# Nanobody mutations against a DUF1653 domain-containing protein

The target was the DUF1653 domain-containing protein from Curtobacterium sp. MCSS17_008.

Target sequence: MAPGRYRHFKGGEYEVVLVAKDVETEESVVVYQALYGERGHWVRSLEDFTSHVSRDGYEGPRFIRQH

Starting nanobody, numbered sequentially along the chain: EVQLVESGGGLVQPGGSLRLSCAASGRTSSLLRMAWFRQAPGQEREFVAGINLRYGRTLYADSVRGRFTNSRDNSKNTLYLQMNSLRAEDTAVYYCAAKGKDGGPDMTREFNFDYWGQGTLVTVSS

Computed backbone of the complex, before any changes:
Amino acid sequence: MAPGRYRHFKGGEYEVVLVAKDVETEESVVVYQALYGERGHWVRSLEDFTSHVSRDGYEGPRFIRQH
Amino acid sequence: EVQLVESGGGLVQPGGSLRLSCAASGRTSSLLRMAWFRQAPGQEREFVAGINLRYGRTLYADSVRGRFTNSRDNSKNTLYLQMNSLRAEDTAVYYCAAKGKDGGPDMTREFNFDYWGQGTLVTVSS
């Protein structure tokens, strides 16, 4: 997946910084920064970050690439 | 689907105490975080306290740290907010919120939550 700006389907905006691997699980994780509040950094599995959401009338990617 | 029902609000004098409860029902096994928010008239909802349901870690807004305590029962289906040393500025409608993996990461932001209760009024007045 490409680094850059993404919007969570609930409205929060984020900057994907990099993708790394967890040394214990060997799973890929996305490191991303909130562009709101204290601009905290978070991790989420690559699988979860890039997954599809179907809820509350929304159908689409969990995080939407911005340009 | 998850339903949240708050209770325990009421009228209390400054310096007094109240304990709020939030009962969660439905598909509660999908929940990762629960939190309390509050809203005074003319204000935005603000974060009060939150808890990580897996590890039990709690987070508090600076304005309530040391006065409010977040806790849960062993089933992890009921969240409590013990409010001590209440002040007039604590007057608000208190809302319980919950989220699973579909919610945003930062539990201090209301837009990151999936489920909301209808609220319980706390009035602190002499």

Every structure and binding effect described here was predicted by computation, and none was measured.

## E110->D

With E110->D in the binder's CDR3, predicted affinity increased relative to the starting design. Neither glutamate nor aspartate kept a stable contact with the target, and nearby binder F111 stopped resting on target G12. The mutation shortened the side chain while preserving its charge, but the contacts did not explain the gain. This design became the baseline.

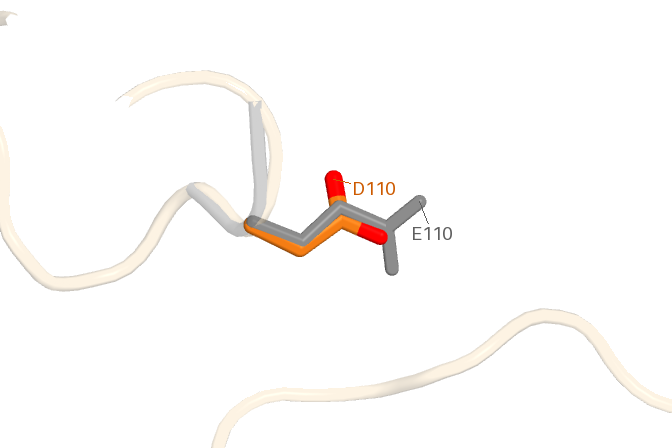
E110->D, with the old side chain gray and the new one orange; target residues, blue in close-ups, were too distant to draw here. Throughout, dashed lines are the polar contacts of just the one model drawn; the text goes by what most predictions agree on, which may be fewer bonds.

## R109->A

The binder bearing R109->A was predicted to engage the target more tightly than the baseline did. Alanine at this CDR3 position lay against target Y36 as arginine had, suggesting that the contact needed neither a long side chain nor a positive charge. Binder F111 regained its contact with target G12, while binder G103 lost a backbone hydrogen bond to target R44. The mutation was kept.

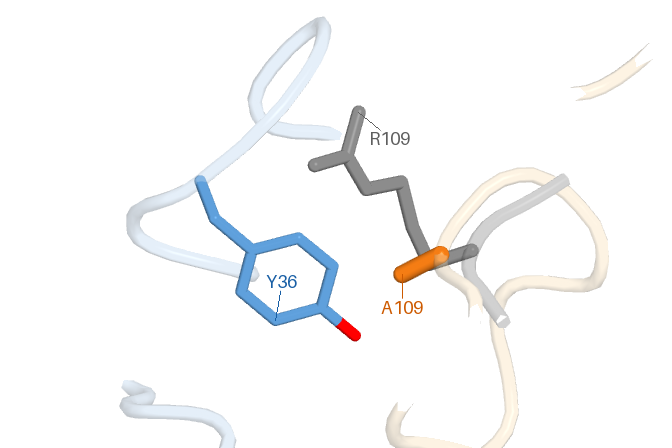
R109->A on the binder, beside target Y36.

## G104->V

Predicted binding deteriorated sharply after G104->V. The CDR3 glycine had only grazed target H8, K10 and Y14, yet with valine the binder could not be placed reliably on the target. Glycine fits tight spaces and allows backbone angles that a branched residue disfavors, so valine may have crowded the interface or distorted the loop. The baseline was unchanged.

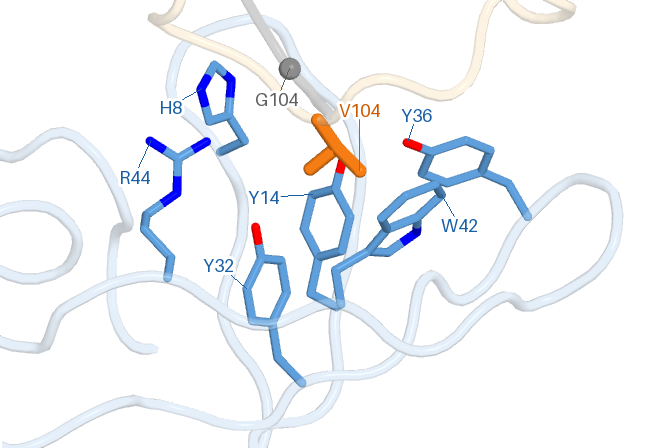
G104->V among target H8, Y14, Y32, Y36, W42 and R44.

## G100->T

For the G100->T design, modelled binding improved. Glycine at this CDR3 position had made no lasting target contact, whereas threonine just reached target R55. That light touch may have helped, as may the reduced backbone freedom that comes with replacing a glycine. The mutation joined the baseline.

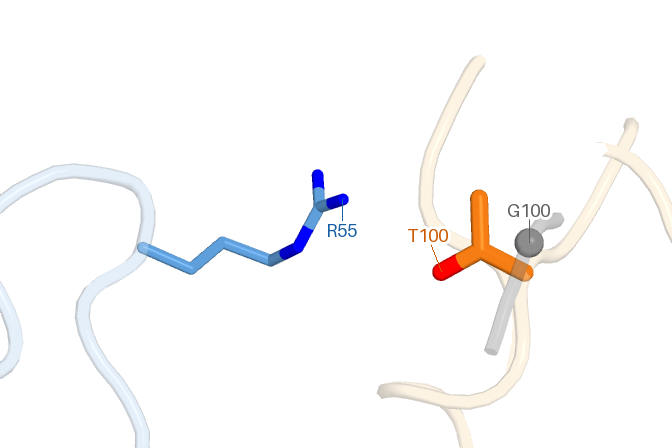
G100->T, shown with target R55.

## N112->I

With N112->I on the binder, predicted affinity fell far below the baseline. The CDR3 asparagine had formed a hydrogen bond with target Y36, and the mutant gave no dependable bound structure. Isoleucine cannot make side-chain hydrogen bonds, and its branched hydrocarbon probably suited this polar spot poorly. Asparagine was retained.

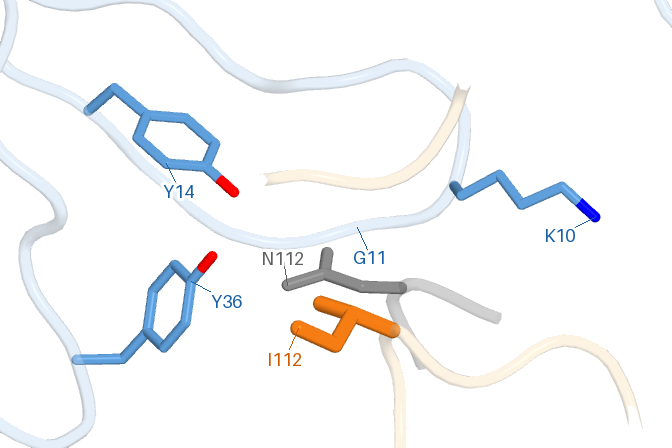
N112->I near target K10, G11, Y14 and Y36.

## G104->M/P105->L

The binder bearing G104->M/P105->L was predicted to engage the target much less tightly than the baseline did. In CDR3, P105 had nestled against target Y14, Y32 and W42, while G104 had skimmed target H8, Y14 and R44. The double mutant had no well-defined placement. Proline's compact ring suits aromatic surfaces, so its loss could have mattered, but so could the added bulk of methionine. Neither mutation was kept.

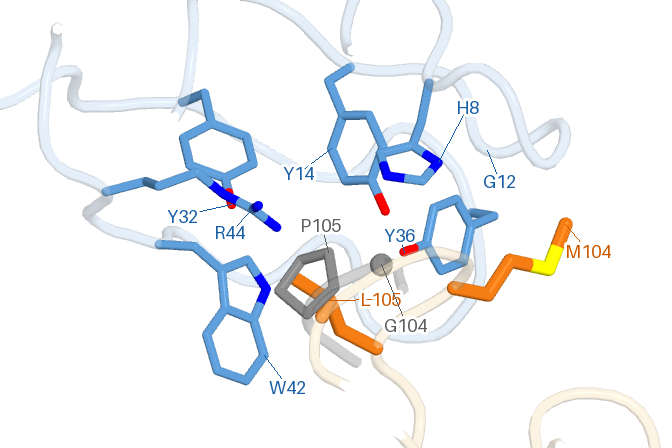
G104->M/P105->L with target residues including H8, Y14, Y32, W42 and R44.

## G104->S/D114->G

Computed binding deteriorated greatly after G104->S/D114->G in CDR3, and the binder's position on the target became uncertain. Binder D114 had formed salt bridges with target K10 and R55 and had also leaned on the latter. Glycine removed that charge, while serine added a side chain where binder G104 had approached target H8, Y14 and R44. The effects could not be separated, and the pair was dropped.

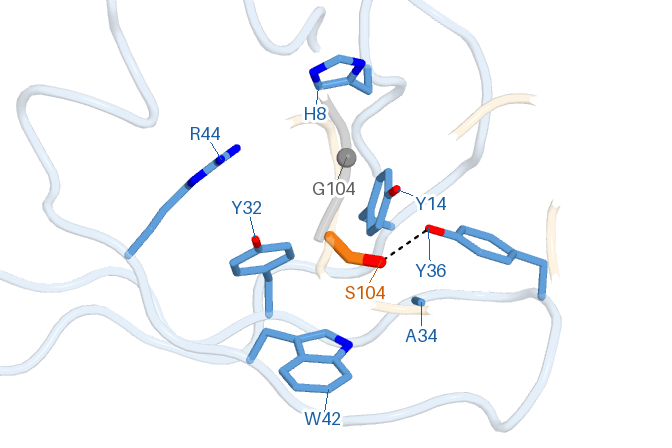
G104->S with target residues including H8, Y14, Y36, W42 and R44.

## T100->Y

For the T100->Y design, binding was predicted to deteriorate severely. Tyrosine made only glancing contact with target R55, as threonine had, but binder D102 and D114 both lost their packing against that arginine. Binder D102 now lay against target R62, and binder D114 came near the like-charged target D56. The large ring apparently disturbed the surrounding CDR3 contacts while adding little itself. Threonine stayed.

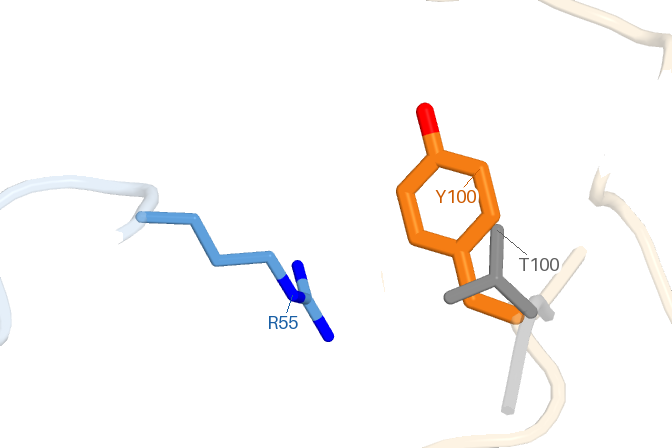
T100->Y beside target R55.

## K99->L/F113->L

With K99->L/F113->L in CDR3, predicted affinity rose above the baseline. Position 99 had no persistent target contact before or after, and position 113 brushed target K10 with either side chain. Elsewhere, binder G103 gained a backbone hydrogen bond to target H8. The benefit may therefore have come from how the loop settled, although neither leucine could be credited alone. Both were carried forward.

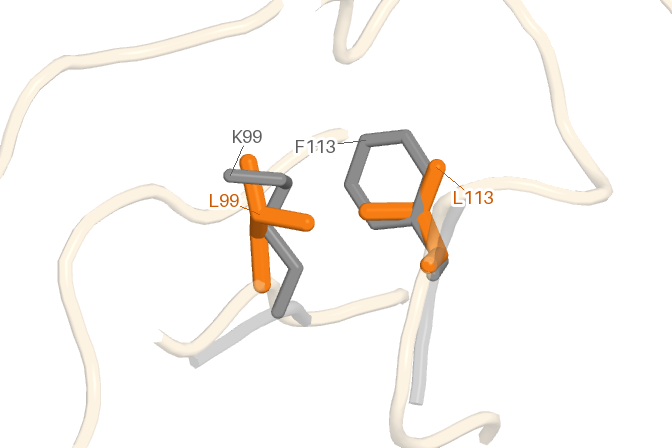
K99->L/F113->L, with no target residue near enough to draw.

## F111->D

The binder bearing F111->D was expected to hold the target far less tightly than the baseline did. The CDR3 phenylalanine had rested on target G12 and Y36, whereas aspartate managed only a marginal contact with target K10. A broad nonpolar ring can cover a glycine backbone and a tyrosine, and a small carboxylate was probably a poor substitute even with a lysine nearby. The mutation was discarded.

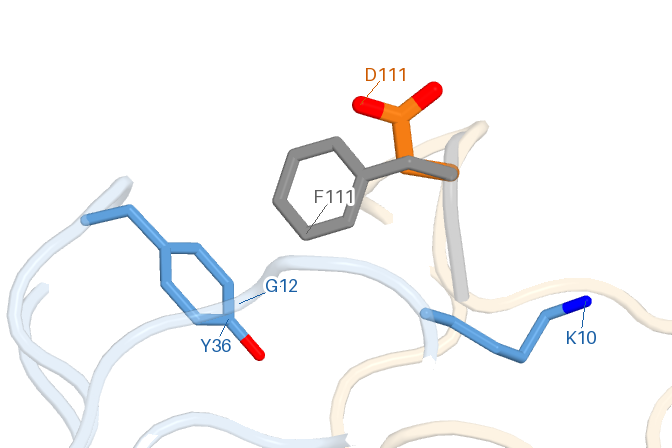
F111->D with target K10, G12 and Y36.

## D106->A

Modelled binding deteriorated after D106->A. Alanine at this CDR3 position still sat against target Y36 and W42, as aspartate had, so the contacts did not account for the decline. The carboxylate may have helped to shape the loop or complemented the basic residues of the target site. The baseline kept aspartate.

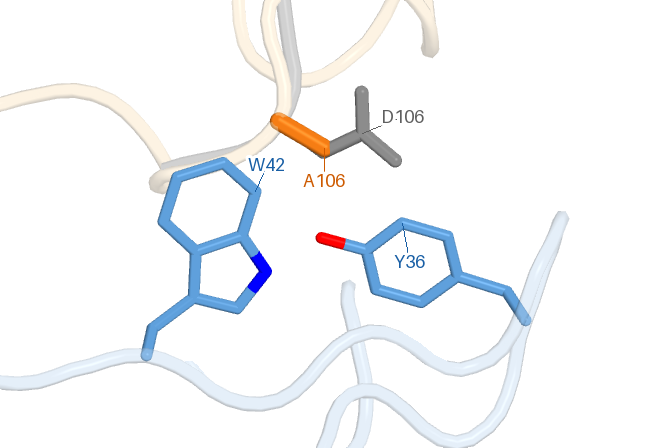
D106->A next to target Y36 and W42.

## R33->H

For the R33->H design, predicted binding improved. This residue lay in CDR1, where arginine had lightly touched target W42 and histidine made no sustained target contact. No new interaction explained the result. One possibility was that removing a long, positive side chain eased the approach to a site already rich in arginine and lysine. The mutation entered the baseline.

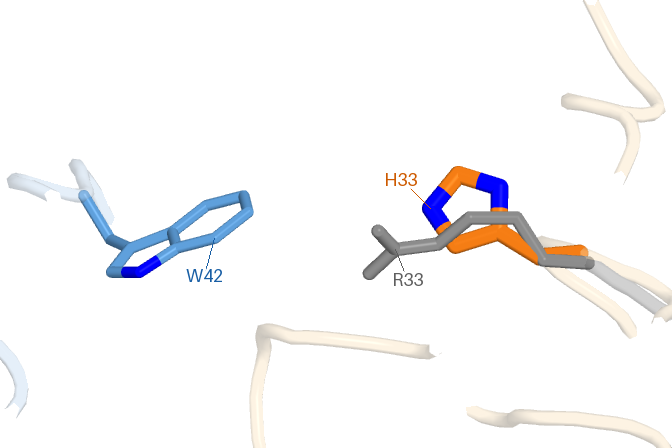
R33->H, shown with target W42.

## N112->D

With N112->D on the binder, computed affinity decreased steeply relative to the baseline. Aspartate preserved the hydrogen bond to target Y36 and also pressed against that residue. However, binder D106, A109 and F111 all lost their packing against the same tyrosine, and F111 picked up target G11. The new charge seemed to rearrange this stretch of CDR3 at a cost that the hydrogen bond could not offset. The design was set aside.

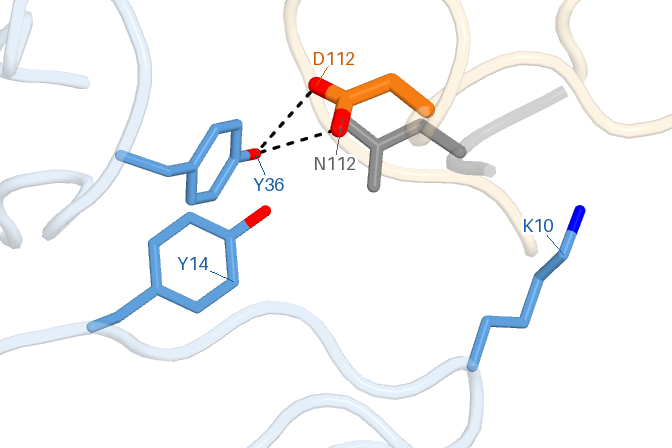
N112->D near target K10, Y14 and Y36.

## P105->Y

The binder bearing P105->Y was predicted to engage the target far more weakly than the baseline did. Proline had fitted against target Y14, Y32 and W42, and with tyrosine no trustworthy complex emerged. This single mutation showed that position 105 was sensitive even with binder G104 intact. Tyrosine was probably too large for the aromatic cluster, or lacked the backbone constraint that proline supplied. Proline remained.

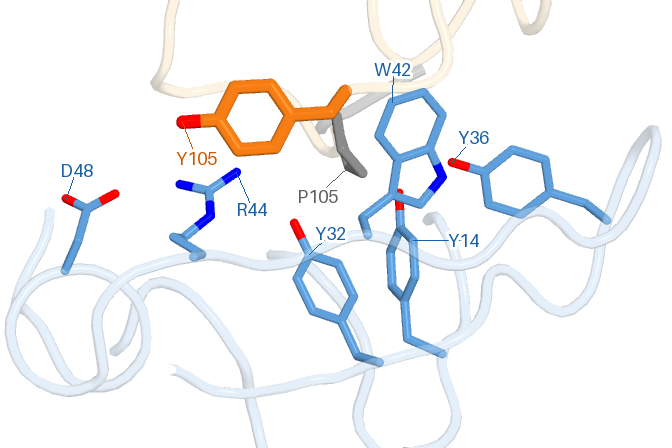
P105->Y among target Y14, Y32, Y36, W42, R44 and D48.

## D114->R

Predicted binding deteriorated after D114->R. Arginine still lay alongside target R55, but the salt bridges to target K10 and R55 gave way to a close approach of positive charges. Hydrogen bonds from binder K101, G103 and Y115 to target R62, H8 and R55, respectively, also disappeared, although binder D102 gained a backbone bond to target R62. The decline was consistent with this basic patch preferring an acidic partner, and the mutation was not kept.

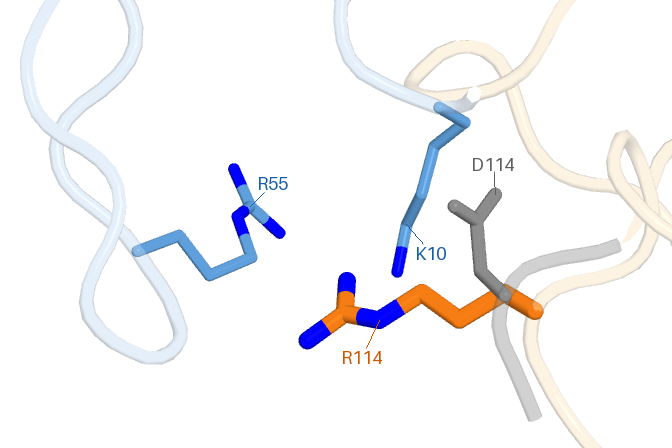
D114->R with target K10 and R55.

## D102->G

For the D102->G design, modelled binding weakened greatly. The CDR3 aspartate had formed salt bridges with target R55 and R62, rested against R55 and made a backbone hydrogen bond to target H8. Glycine offered only backbone bonds, to target H8 and R62. Binder K101 and Y115 also lost their respective hydrogen bonds to target R62 and R55. Backbone contacts apparently could not replace a carboxylate paired with the arginines, and the baseline stood.

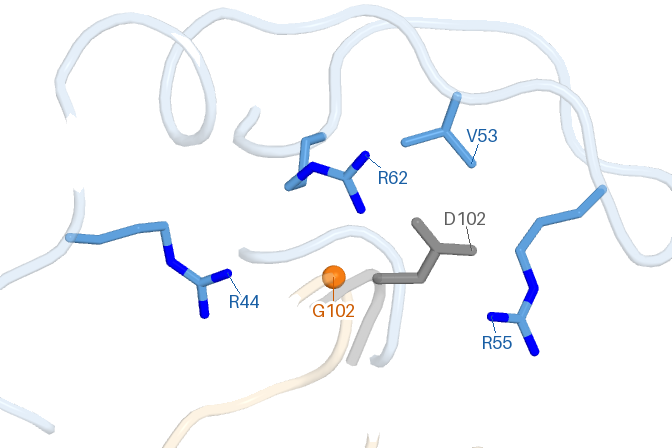
D102->G with target R44, V53, R55 and R62.

## G103->R/D106->G

With G103->R/D106->G in CDR3, predicted affinity dropped far below the baseline, and the bound arrangement could not be established. Binder G103 had made backbone hydrogen bonds to target H8 and R44, while binder D106 had lain against target Y36 and W42. Arginine may have brought unwelcome bulk and charge near target R44, and glycine removed a packing side chain. Either could have contributed, and both were discarded.

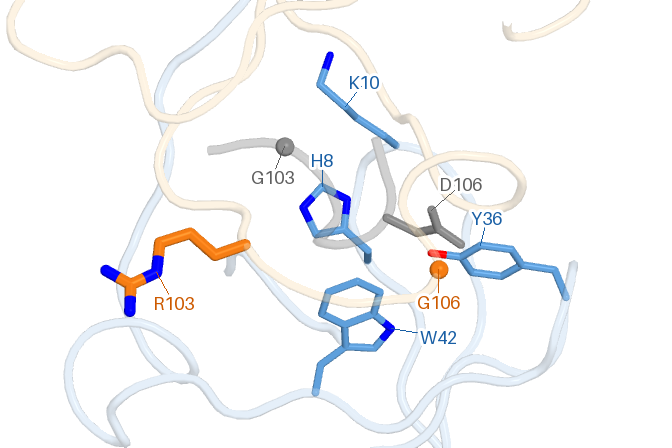
G103->R/D106->G laid onto the earlier design's pose, with target H8, K10, Y36 and W42.

## N112->G

The binder bearing N112->G was computed to engage the target less tightly than the baseline did. Glycine gave up the hydrogen bond to target Y36 and only skirted target K10. Binder D114 lost its salt bridge with that lysine, and binder Y115 its hydrogen bond to target R55. New packing of binder F111 against target G11 and a backbone bond from binder D114 to target R55 apparently did not compensate. Asparagine was kept.

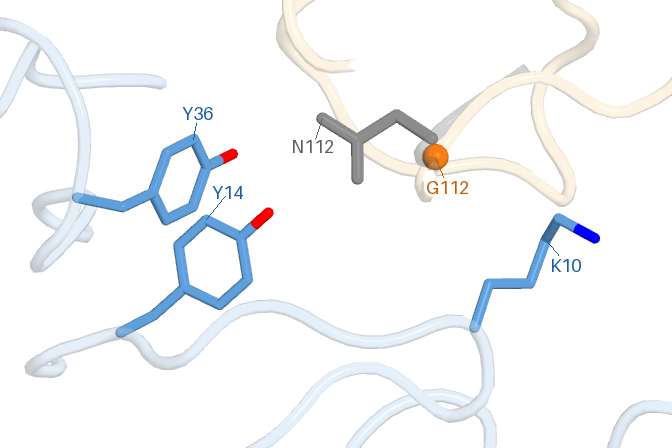
N112->G beside target K10, Y14 and Y36.

## D106->N

Predicted binding deteriorated sharply after D106->N. Asparagine stayed against target W42 but lost the contact with target Y36. Alanine had also removed the charge, yet had preserved that contact and cost less. Together, the designs suggested that both the carboxylate and the fit against the tyrosine mattered. The mutation was not carried forward.

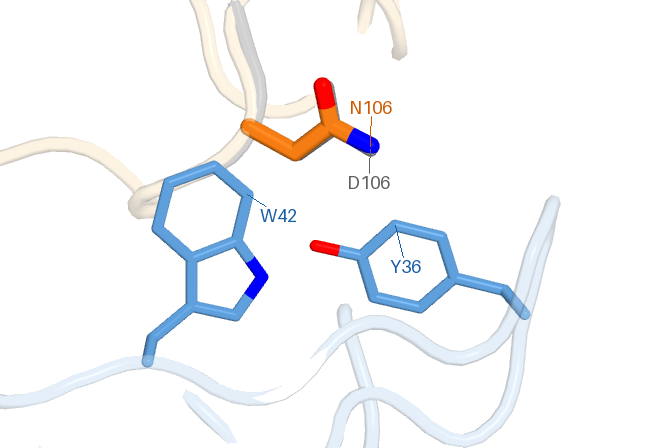
D106->N with target Y36 and W42.

## The final design

The best design combined R33->H/K99->L/G100->T/R109->A/E110->D/F113->L. It was predicted to bind far better than the starting nanobody, through a confidently modelled interface.

Final sequence: EVQLVESGGGLVQPGGSLRLSCAASGRTSSLLHMAWFRQAPGQEREFVAGINLRYGRTLYADSVRGRFTNSRDNSKNTLYLQMNSLRAEDTAVYYCAALTKDGGPDMTADFNLDYWGQGTLVTVSS

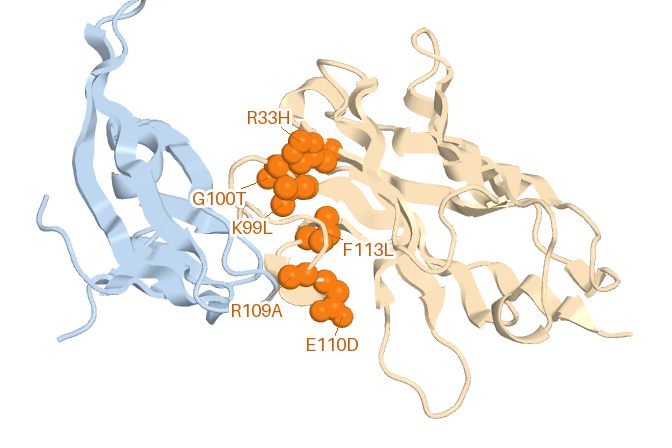
The whole final complex, with the target pale blue, the binder pale orange and the side chains that differ from the start as orange spheres.

## What the predictions favored

CDR3 carried the interface. Opposite the target's basic residues, the predictions favored acidic side chains: binder D102 for target R55 and R62, and binder D114 for target K10 and R55. Binder Y115 added a hydrogen bond to target R55, while binder K101 made backbone bonds to target R44 and R62, and binder G103 to target H8 and R44.

At the target's aromatic surface, they favored a compact loop, with glycine at binder position 104 and proline at 105 against target Y14, Y32 and W42. Target Y36 was best served by an aspartate at binder position 106, a small alanine at 109, an aromatic ring at 111 and a neutral, hydrogen-bonding asparagine at 112.

Predicted gains came mostly at positions with little or no direct contact, and several of the improved designs shed a positive charge. The changes to avoid were added bulk at binder positions 104 and 105, a large ring at 100, loss of the acids at 102, 106 or 114, an acid at 111, and replacement of the asparagine at 112. Even the similar-sized exchanges between aspartate and asparagine carried large predicted costs beside target Y36.